User: A tyrosine on a loop, near a row of helical residues, marks this site on a Mur ligase C-terminal domain-containing protein from unclassified Planctomycetota. How does this nanobody sit there?

Target: MIVLDYAHTVDSMRSLKHALFENFKFNRLILILGFSQDKDLDNILKEVATVGDSIIVTRSKNPRAALPEDLCQRIEKLCYKQPVIFDNTLDAVIEAKRIATKNDLICITGSAYVAGEAMQVLKAI

Starting nanobody: QVQLVESGGGLVQPGRSLRLSCAASGYKSNHIPFAWYRQAPGKQRELVASITSSGRAYYADSVKGRFTISRDNGKNTVYLQMNSLKPEDTAVYYCNVFDNSYWGQGTQVTVSS

Folding the sequences together gives this model.
């Protein structure tokens, strides 16, 4: 099961978390995360990264996209987790699908640009 | 309505142990993730330990090897076993899962000689 979402604020991430755990049955949550620069990244990541079983950080082609390496460092510091880094949405989606089992939920979120690119990837395959 | 109730805090001497409990109600799933946070006076609330829906645990460096998070499958109850307590562990301890905008009362842990 794959969920695409445009959450990019603390409040919208809280809403996304509630929706995922209330509406879906799954064993692992696999997160694909990409955000624009200058968002309240630490507080947003505290909300969503703490519940992820596997975390992939990536970026869209948008020039204002935050560097995946920066997202990774923040997640390591704030949540004590080691994300996998991909520098583009295509490779991130392929990896998430490769590691997911039938009982896993993939959630792609953090910006409309990452979600939009992921949607195009999913349509092509 | 989700409710989270922390318990098990107290006053103990350095080197002793406490076990905290958190009971969650109002969830349909019995595999929700849990986290323990703590807040000392004048400091920001910090993540201490977390456990995912699949049971994988993560710890702050300051507590790794001393604290153990665990869960009771099927009851949405989480525990924090705190061994070798130090004065710097003194804080109000909170459990949380989803709603970081709303926090319960917490349970006070005081480590003092």
């Amino acid at each position: 099961m794959i969920v695409l979402d445009y959450a990019h604020t603390v409040d919208s991430m809280r809403s996304l978390k509630h929706a995922l755990f209330e509406n879906f049955k799954f064993n692992r949550l696999i997160l694909i995360l990409g955000f624009s620069q200058d968002k309240d990244l630490d507080n947003i990541l505290k909300e969503v990264a703490t519940v992820g079983d596997s975390i992939i950080v990536t970026r869209s082609k948008n020039p204002r996209a935050a560097l995946p390496e920066d997202l990774c460092q923040r997640i390591e510091k704030l949540c004590y987790k080691q994300p996998v880094i991909f520098d583009n949405t295509l490779d991130a989606v392929i990896e998430a699908k490769r590691i997911a089992t039938k009982n896993d939920l993939i959630c792609i979120t953090g910006s409309a640009y990452v979600a939009g690119e992921a949607m195009q990837v999913l349509k092509a395959i | 309505q989700v409710q989270l109730v922390e318990s098990g805090g107290g006053l103990v001497q350095p080197g002793r142990s406490l076990r905290l409990s958190c009971a969650a109600s109002g969830y349909k799933s019995n595999h929700i993730p849990f986290a323990w946070y703590r807040q000392a006076p004048g400091k920001q609330r910090e993540l201490v330990a977390s456990i995912t829906s699949s049971g994988r645990a993560y710890y702050a460096d300051s507590v790794k090897g001393r604290f153990t998070i665990s869960r009771d499958n099927g009851k949405n109850t989480v525990y924090l076993q705190m061994n070798s307590l130090k004065p710097e562990d003194t804080a109000v301890y909170y459990c949380n899962v989803f709603d970081n905008s709303y926090w319960g009362q917490g349970t006070q842990v005081t480590v003092s000689s």

Model: Every structure and change in binding here comes from computation, not measurement. Numbering runs sequentially along each chain, with no antibody scheme.

That tyrosine, target Tyr80, meets the binder's framework residues Leu47 and Ala60, along with Tyr58 of CDR2. CDR2 also hydrogen-bonds to target Asn27 and Asp53, while CDR1 and CDR3 rest on the helices around target Phe21. Each mutant is built on the best design so far, called the template.

User: Is predicted binding preserved, improved or reduced following Y58A with F98E?

Model: Improved. Ala58 still touches target Tyr80 and Lys81. In CDR3, Glu98 keeps the backbone hydrogen bond to target Lys17 but gives up the contact with Phe21. An acid may suit the neighborhood of that lysine, though neither edit can be credited alone. Both enter the template.

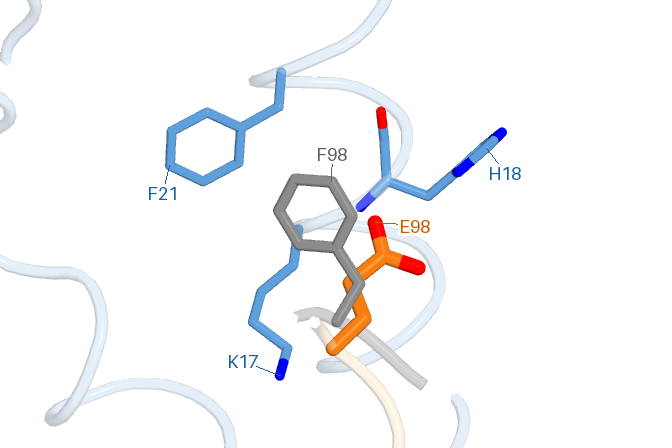
F98E beside target Lys17, His18 and Phe21, with the old side chain gray, the new one orange and target residues blue. The close-ups each come from a single predicted structure, whose polar contacts are dashed; the text goes by what most predictions agree on, which may be fewer bonds.

User: Does S101D make the nanobody bind better?

Model: No, predicted binding is far worse. Ser101 in CDR3 hydrogen-bonds to target Arg14, and the mutant has no reliable pose. Aspartate looks compatible with arginine, but a third acid near binder Glu98 and Asp99 may be too much.

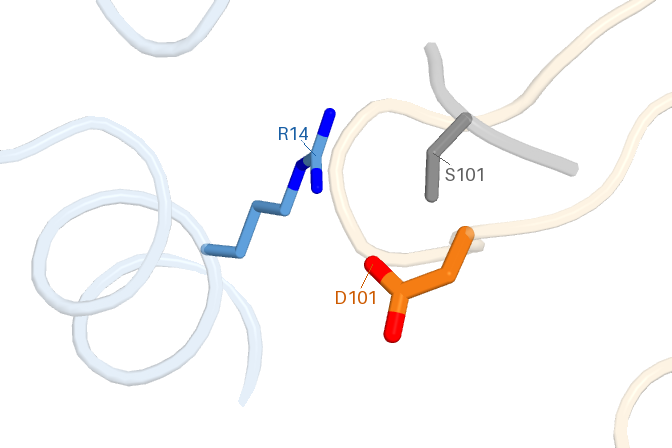
S101D beside target Arg14.

User: Is A58M an improvement or a regression?

Model: A large predicted regression. Ala58 lies against target Tyr80 and Lys81, and with methionine no convincing complex emerges. Size alone is an incomplete explanation, since the starting design accommodates tyrosine here.

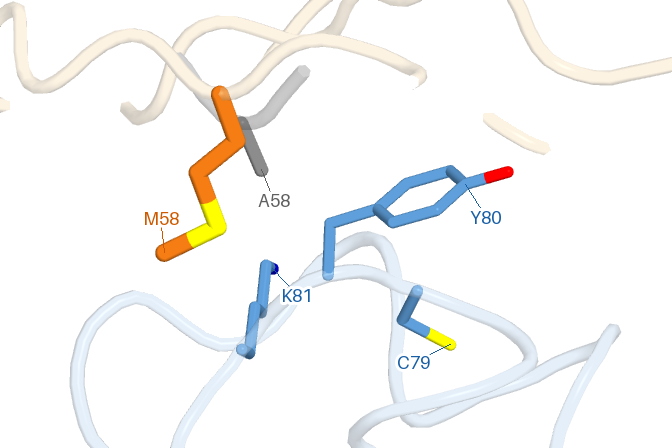
A58M with target Cys79, Tyr80 and Lys81.

User: Is N100I predicted to improve on the template?

Model: Yes, it is. Asn100 in CDR3 hydrogen-bonds to target Glu47, whereas isoleucine rests against Lys46 and Glu47. The carbon stems of charged residues can offer a nonpolar surface, which may repay the lost bond. The edit is kept.

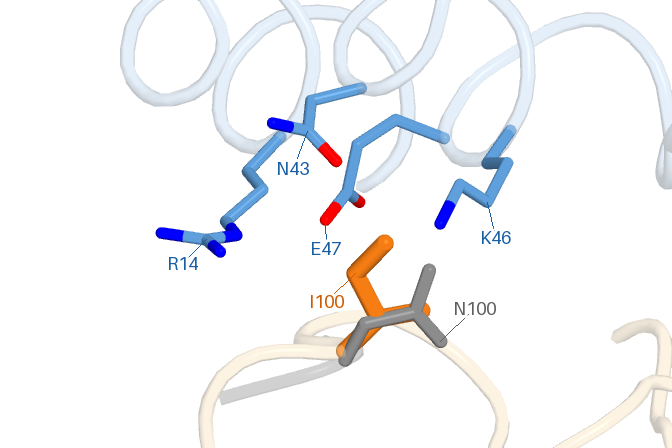
N100I among target Arg14, Asn43, Lys46 and Glu47.

User: Does the I32K mutant bind less well than the template?

Model: No, it is predicted to bind better. Ile32 in CDR1 only grazes target Phe21 and Glu22. Lysine forms a salt bridge with Glu22, a plausible source of the gain, although binder Ile100 loses touch with target Lys46. Lys32 joins the template.

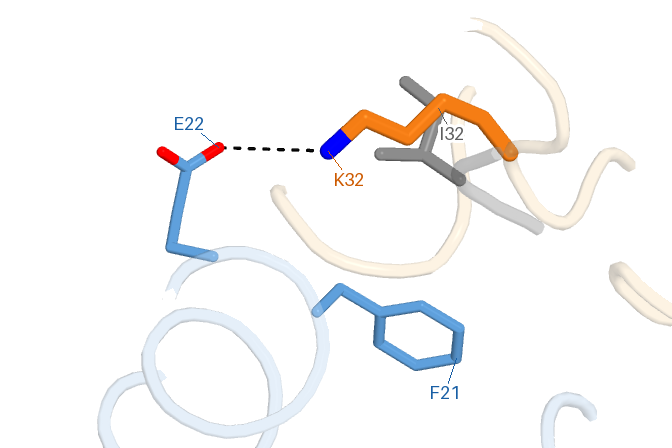
I32K beside target Phe21 and Glu22.

User: What happens to binding following S54P with A58M?

Model: It falls sharply in the prediction, with no dependable pose. Ser54 in CDR2 touches target Asn27 and Arg28 and hydrogen-bonds to Asp53, a bond proline cannot donate. A58M is already harmful alone, however, so proline's share is unknown.

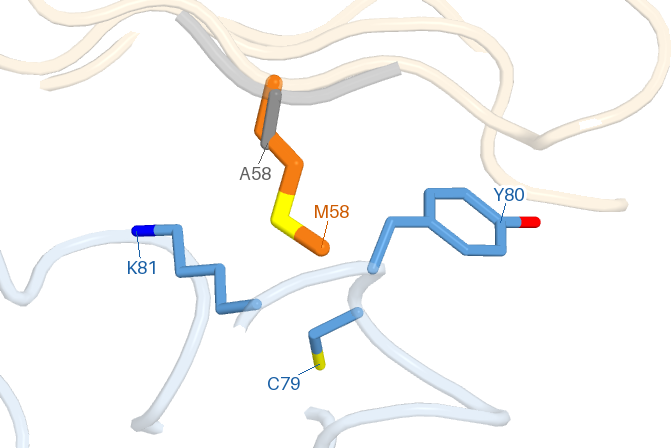
The pair's A58M edit, with target Cys79, Tyr80 and Lys81.

User: Does S54R make binding stronger?

Model: No, it is expected to be far weaker, and the binder cannot be placed with confidence. Arginine could in principle pair with target Asp53, but it replaces serine's short hydrogen-bonding group with a long positive chain beside target Arg28. Crowding or repulsion may follow.

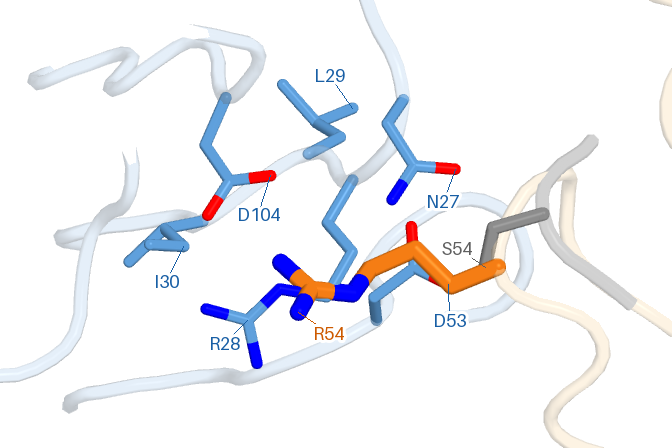
S54R near target Asn27, Arg28, Asp53 and Asp104.

User: Is S50L a step forward or back?

Model: A long step back, as modelled. Ser50 in CDR2 just brushes target Thr50 and Lys81, and leucine leaves the pose uncertain. Light contact need not mean there is room for a larger side chain.

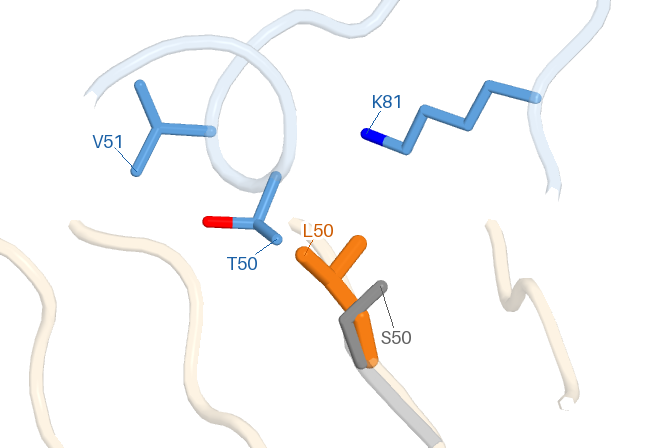
S50L with target Thr50, Val51 and Lys81.

User: Is T52S expected to be an improvement?

Model: No, it fares far worse, with no trustworthy pose. Thr52 in CDR2 both hydrogen-bonds to target Asp53 and presses against it. Serine keeps the hydroxyl, so threonine's methyl group may supply packing or hold that hydroxyl in position.

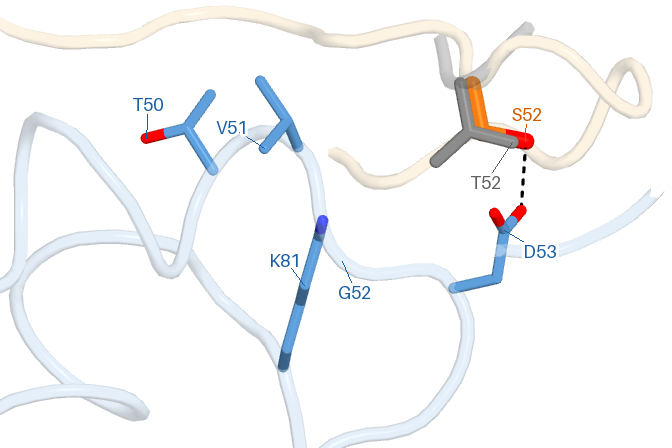
T52S near target Val51, Gly52 and Asp53.

User: Does T52D bind less well than the template?

Model: Yes, far less well by prediction, and no clear binding mode emerges. The edit swaps a hydrogen-bond donor for a negative charge next to target Asp53, which probably repels it.

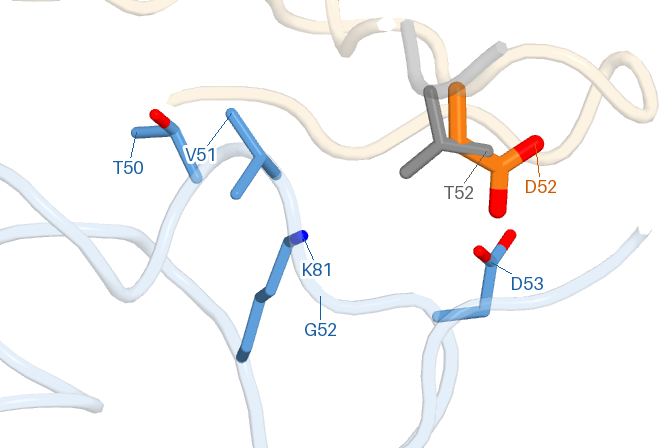
T52D near target Val51, Gly52 and Asp53.

User: Is binding preserved, improved or reduced by S54R with Y59L?

Model: Greatly reduced in the model, which finds no settled pose. Ser54's hydroxyl beside target Asp53 is again removed, while Tyr59 in CDR2 only skims target Tyr80 in the template. S54R could account for the loss by itself, so this says little about leucine.

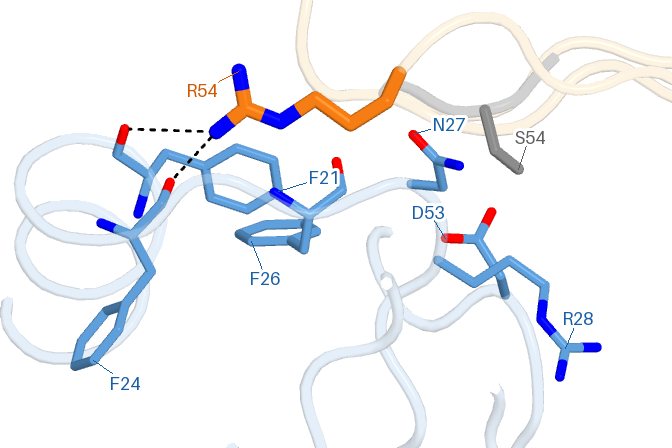
The pair's S54R edit, near target Phe26, Asn27, Arg28 and Asp53.

User: Do S54G and I100N together improve binding?

Model: No, computed binding is far worse, and the pose shifts. Gly54 bonds to target Asn27 and Asp53 through its backbone but lacks serine's packing. Ile100, which in this template leans on target His18, becomes an asparagine that scarcely reaches Lys17 and Glu47. Undoing an earlier gain probably contributes, but the two effects cannot be separated.

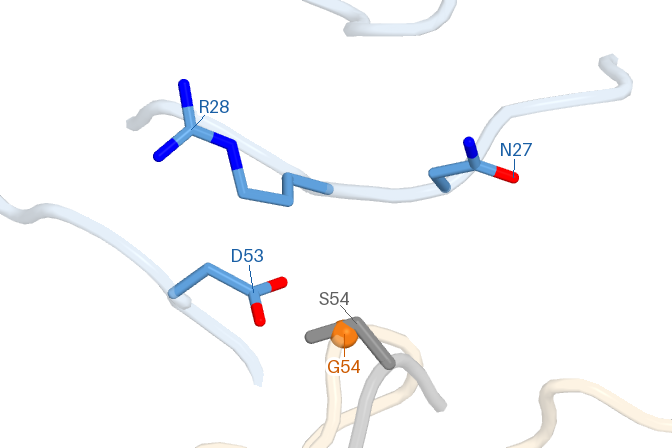
The pair's S54G edit, with target Asn27, Arg28 and Asp53.

User: Is D99A an improvement or a regression?

Model: A predicted improvement. Asp99 in CDR3 touches target Phe21 but sits near the like charge of Glu22. Alanine keeps the contact and presumably relieves the repulsion. Binder Ser53 regains a hydrogen bond to the target's Asn27 backbone, and Glu98 and Ser101 pick up packing with target Thr50 and Arg14, respectively. Lys32 loses its salt bridge and binder Arg56 its packing on target Asp53, yet the edit is carried forward.

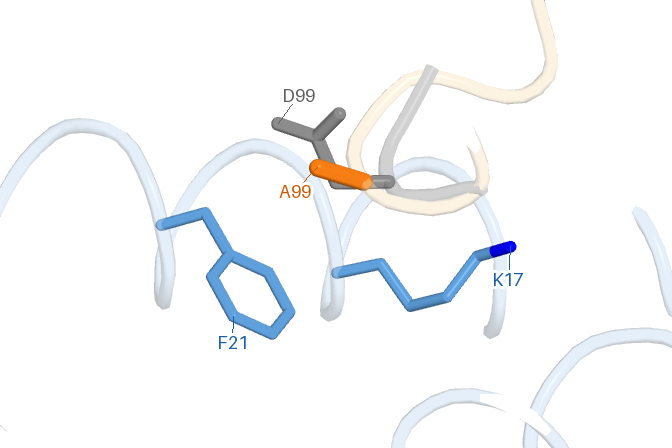
D99A beside target Lys17 and Phe21.

User: Is S50R with Y59T predicted to improve on the template?

Model: No, it is a large step backward, without a credible pose. In the template, Ser50 lies at the fringe of target Thr50 and Lys81, and Tyr59 at the fringe of Tyr80. Arginine may crowd position 50, as suspected for leucine, but either edit could be responsible.

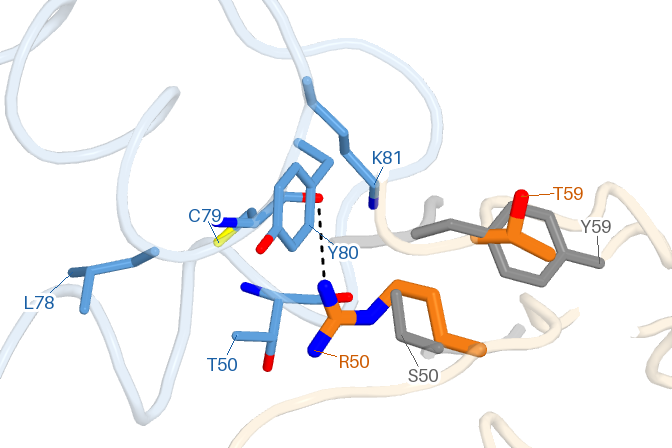
S50R and Y59T with target Thr50, Tyr80 and Lys81.

User: Does A58P weaken binding?

Model: Yes, severely, according to the prediction. Proline retains alanine's contacts with target Tyr80 and Lys81, but Ser53 loses its bond to target Asn27, Ser54 its packing there, and Glu98 its packing on target Thr50. Proline's constrained backbone may disturb how the binder seats.

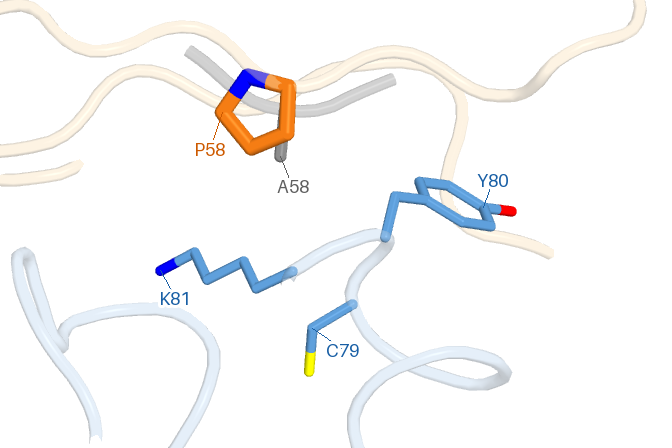
A58P with target Cys79, Tyr80 and Lys81.

User: How does binding change following I100P?

Model: It is predicted to be reduced. Proline touches target His18 as isoleucine does, and salt bridges form from binder Lys32 to Glu22 and from binder Glu98 to Lys17. However, hydrogen bonds involving backbone atoms are lost at target Lys17, Phe21 and Asn27, and these may matter more than the charge pairs.

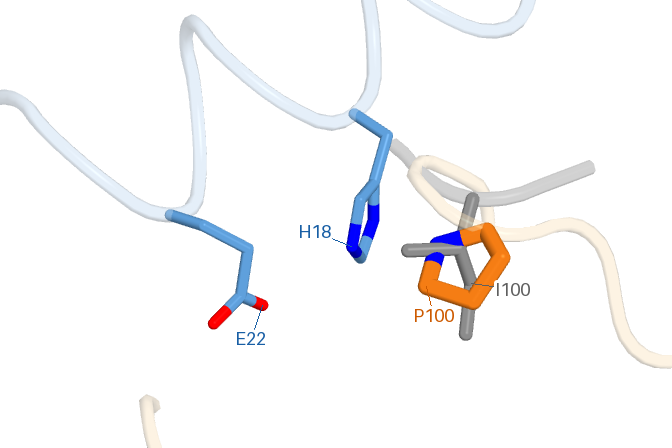
I100P beside target His18 and Glu22.

User: Does A58V make the nanobody bind better?

Model: No, modelled binding is far worse. Valine contacts target Cys79 instead of Tyr80 and Lys81. Binder Leu47 loses both its packing and its backbone hydrogen bond with Tyr80, and Glu98 its packing on target Thr50. The branched side chain may push the tyrosine's loop away from the framework.

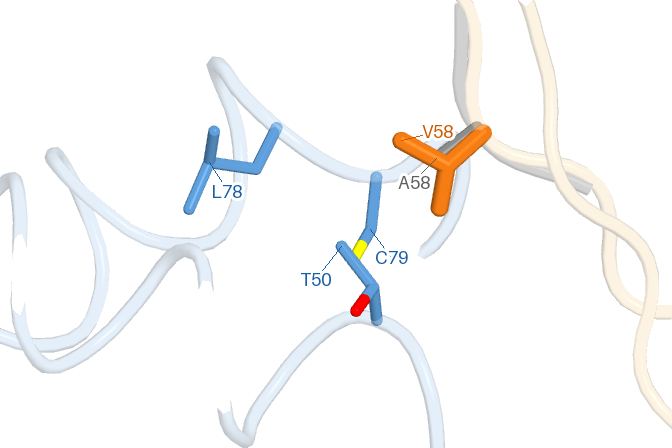
A58V with target Thr50, Leu78 and Cys79.

User: Which design comes out best, and what does this target want?

Model: The best carries I32K, Y58A, F98E, D99A and N100I. It is predicted to bind far better than the start, with a confidently modelled interface.

Final nanobody: QVQLVESGGGLVQPGRSLRLSCAASGYKSNHKPFAWYRQAPGKQRELVASITSSGRAAYADSVKGRFTISRDNGKNTVYLQMNSLKPEDTAVYYCNVEAISYWGQGTQVTVSS

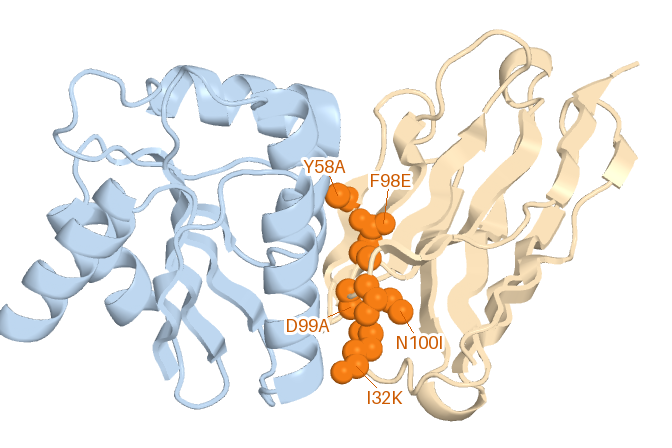
The whole final complex, with the target pale blue, the binder pale orange and side chains that differ from the start as orange spheres.

The predictions favor short hydroxyl side chains facing target Asn27 and Asp53: threonine at binder position 52 and serines at 53 and 54. Around target Tyr80 they favor Leu47, Ala60 and a small Ala58, with serine retained at 50.

On the helices, binder Lys32, Pro33 and Ala99 gather around target Phe21, with Lys32 bonding to its backbone. Nonpolar Ile100 covers target His18. Polar Glu98, introduced only together with Ala58, bonds to target Lys17 and Thr50, and Ser101 bonds to target Lys17 and Glu47.

The predictions argue against aspartate at binder positions 52, 99 and 101, bulk at 50, arginine at 54, proline at 100, and methionine, valine or proline at 58. Even serine at 52 is costly. Overall, they favor a close fit with intact hydrogen bonds over simply adding salt bridges.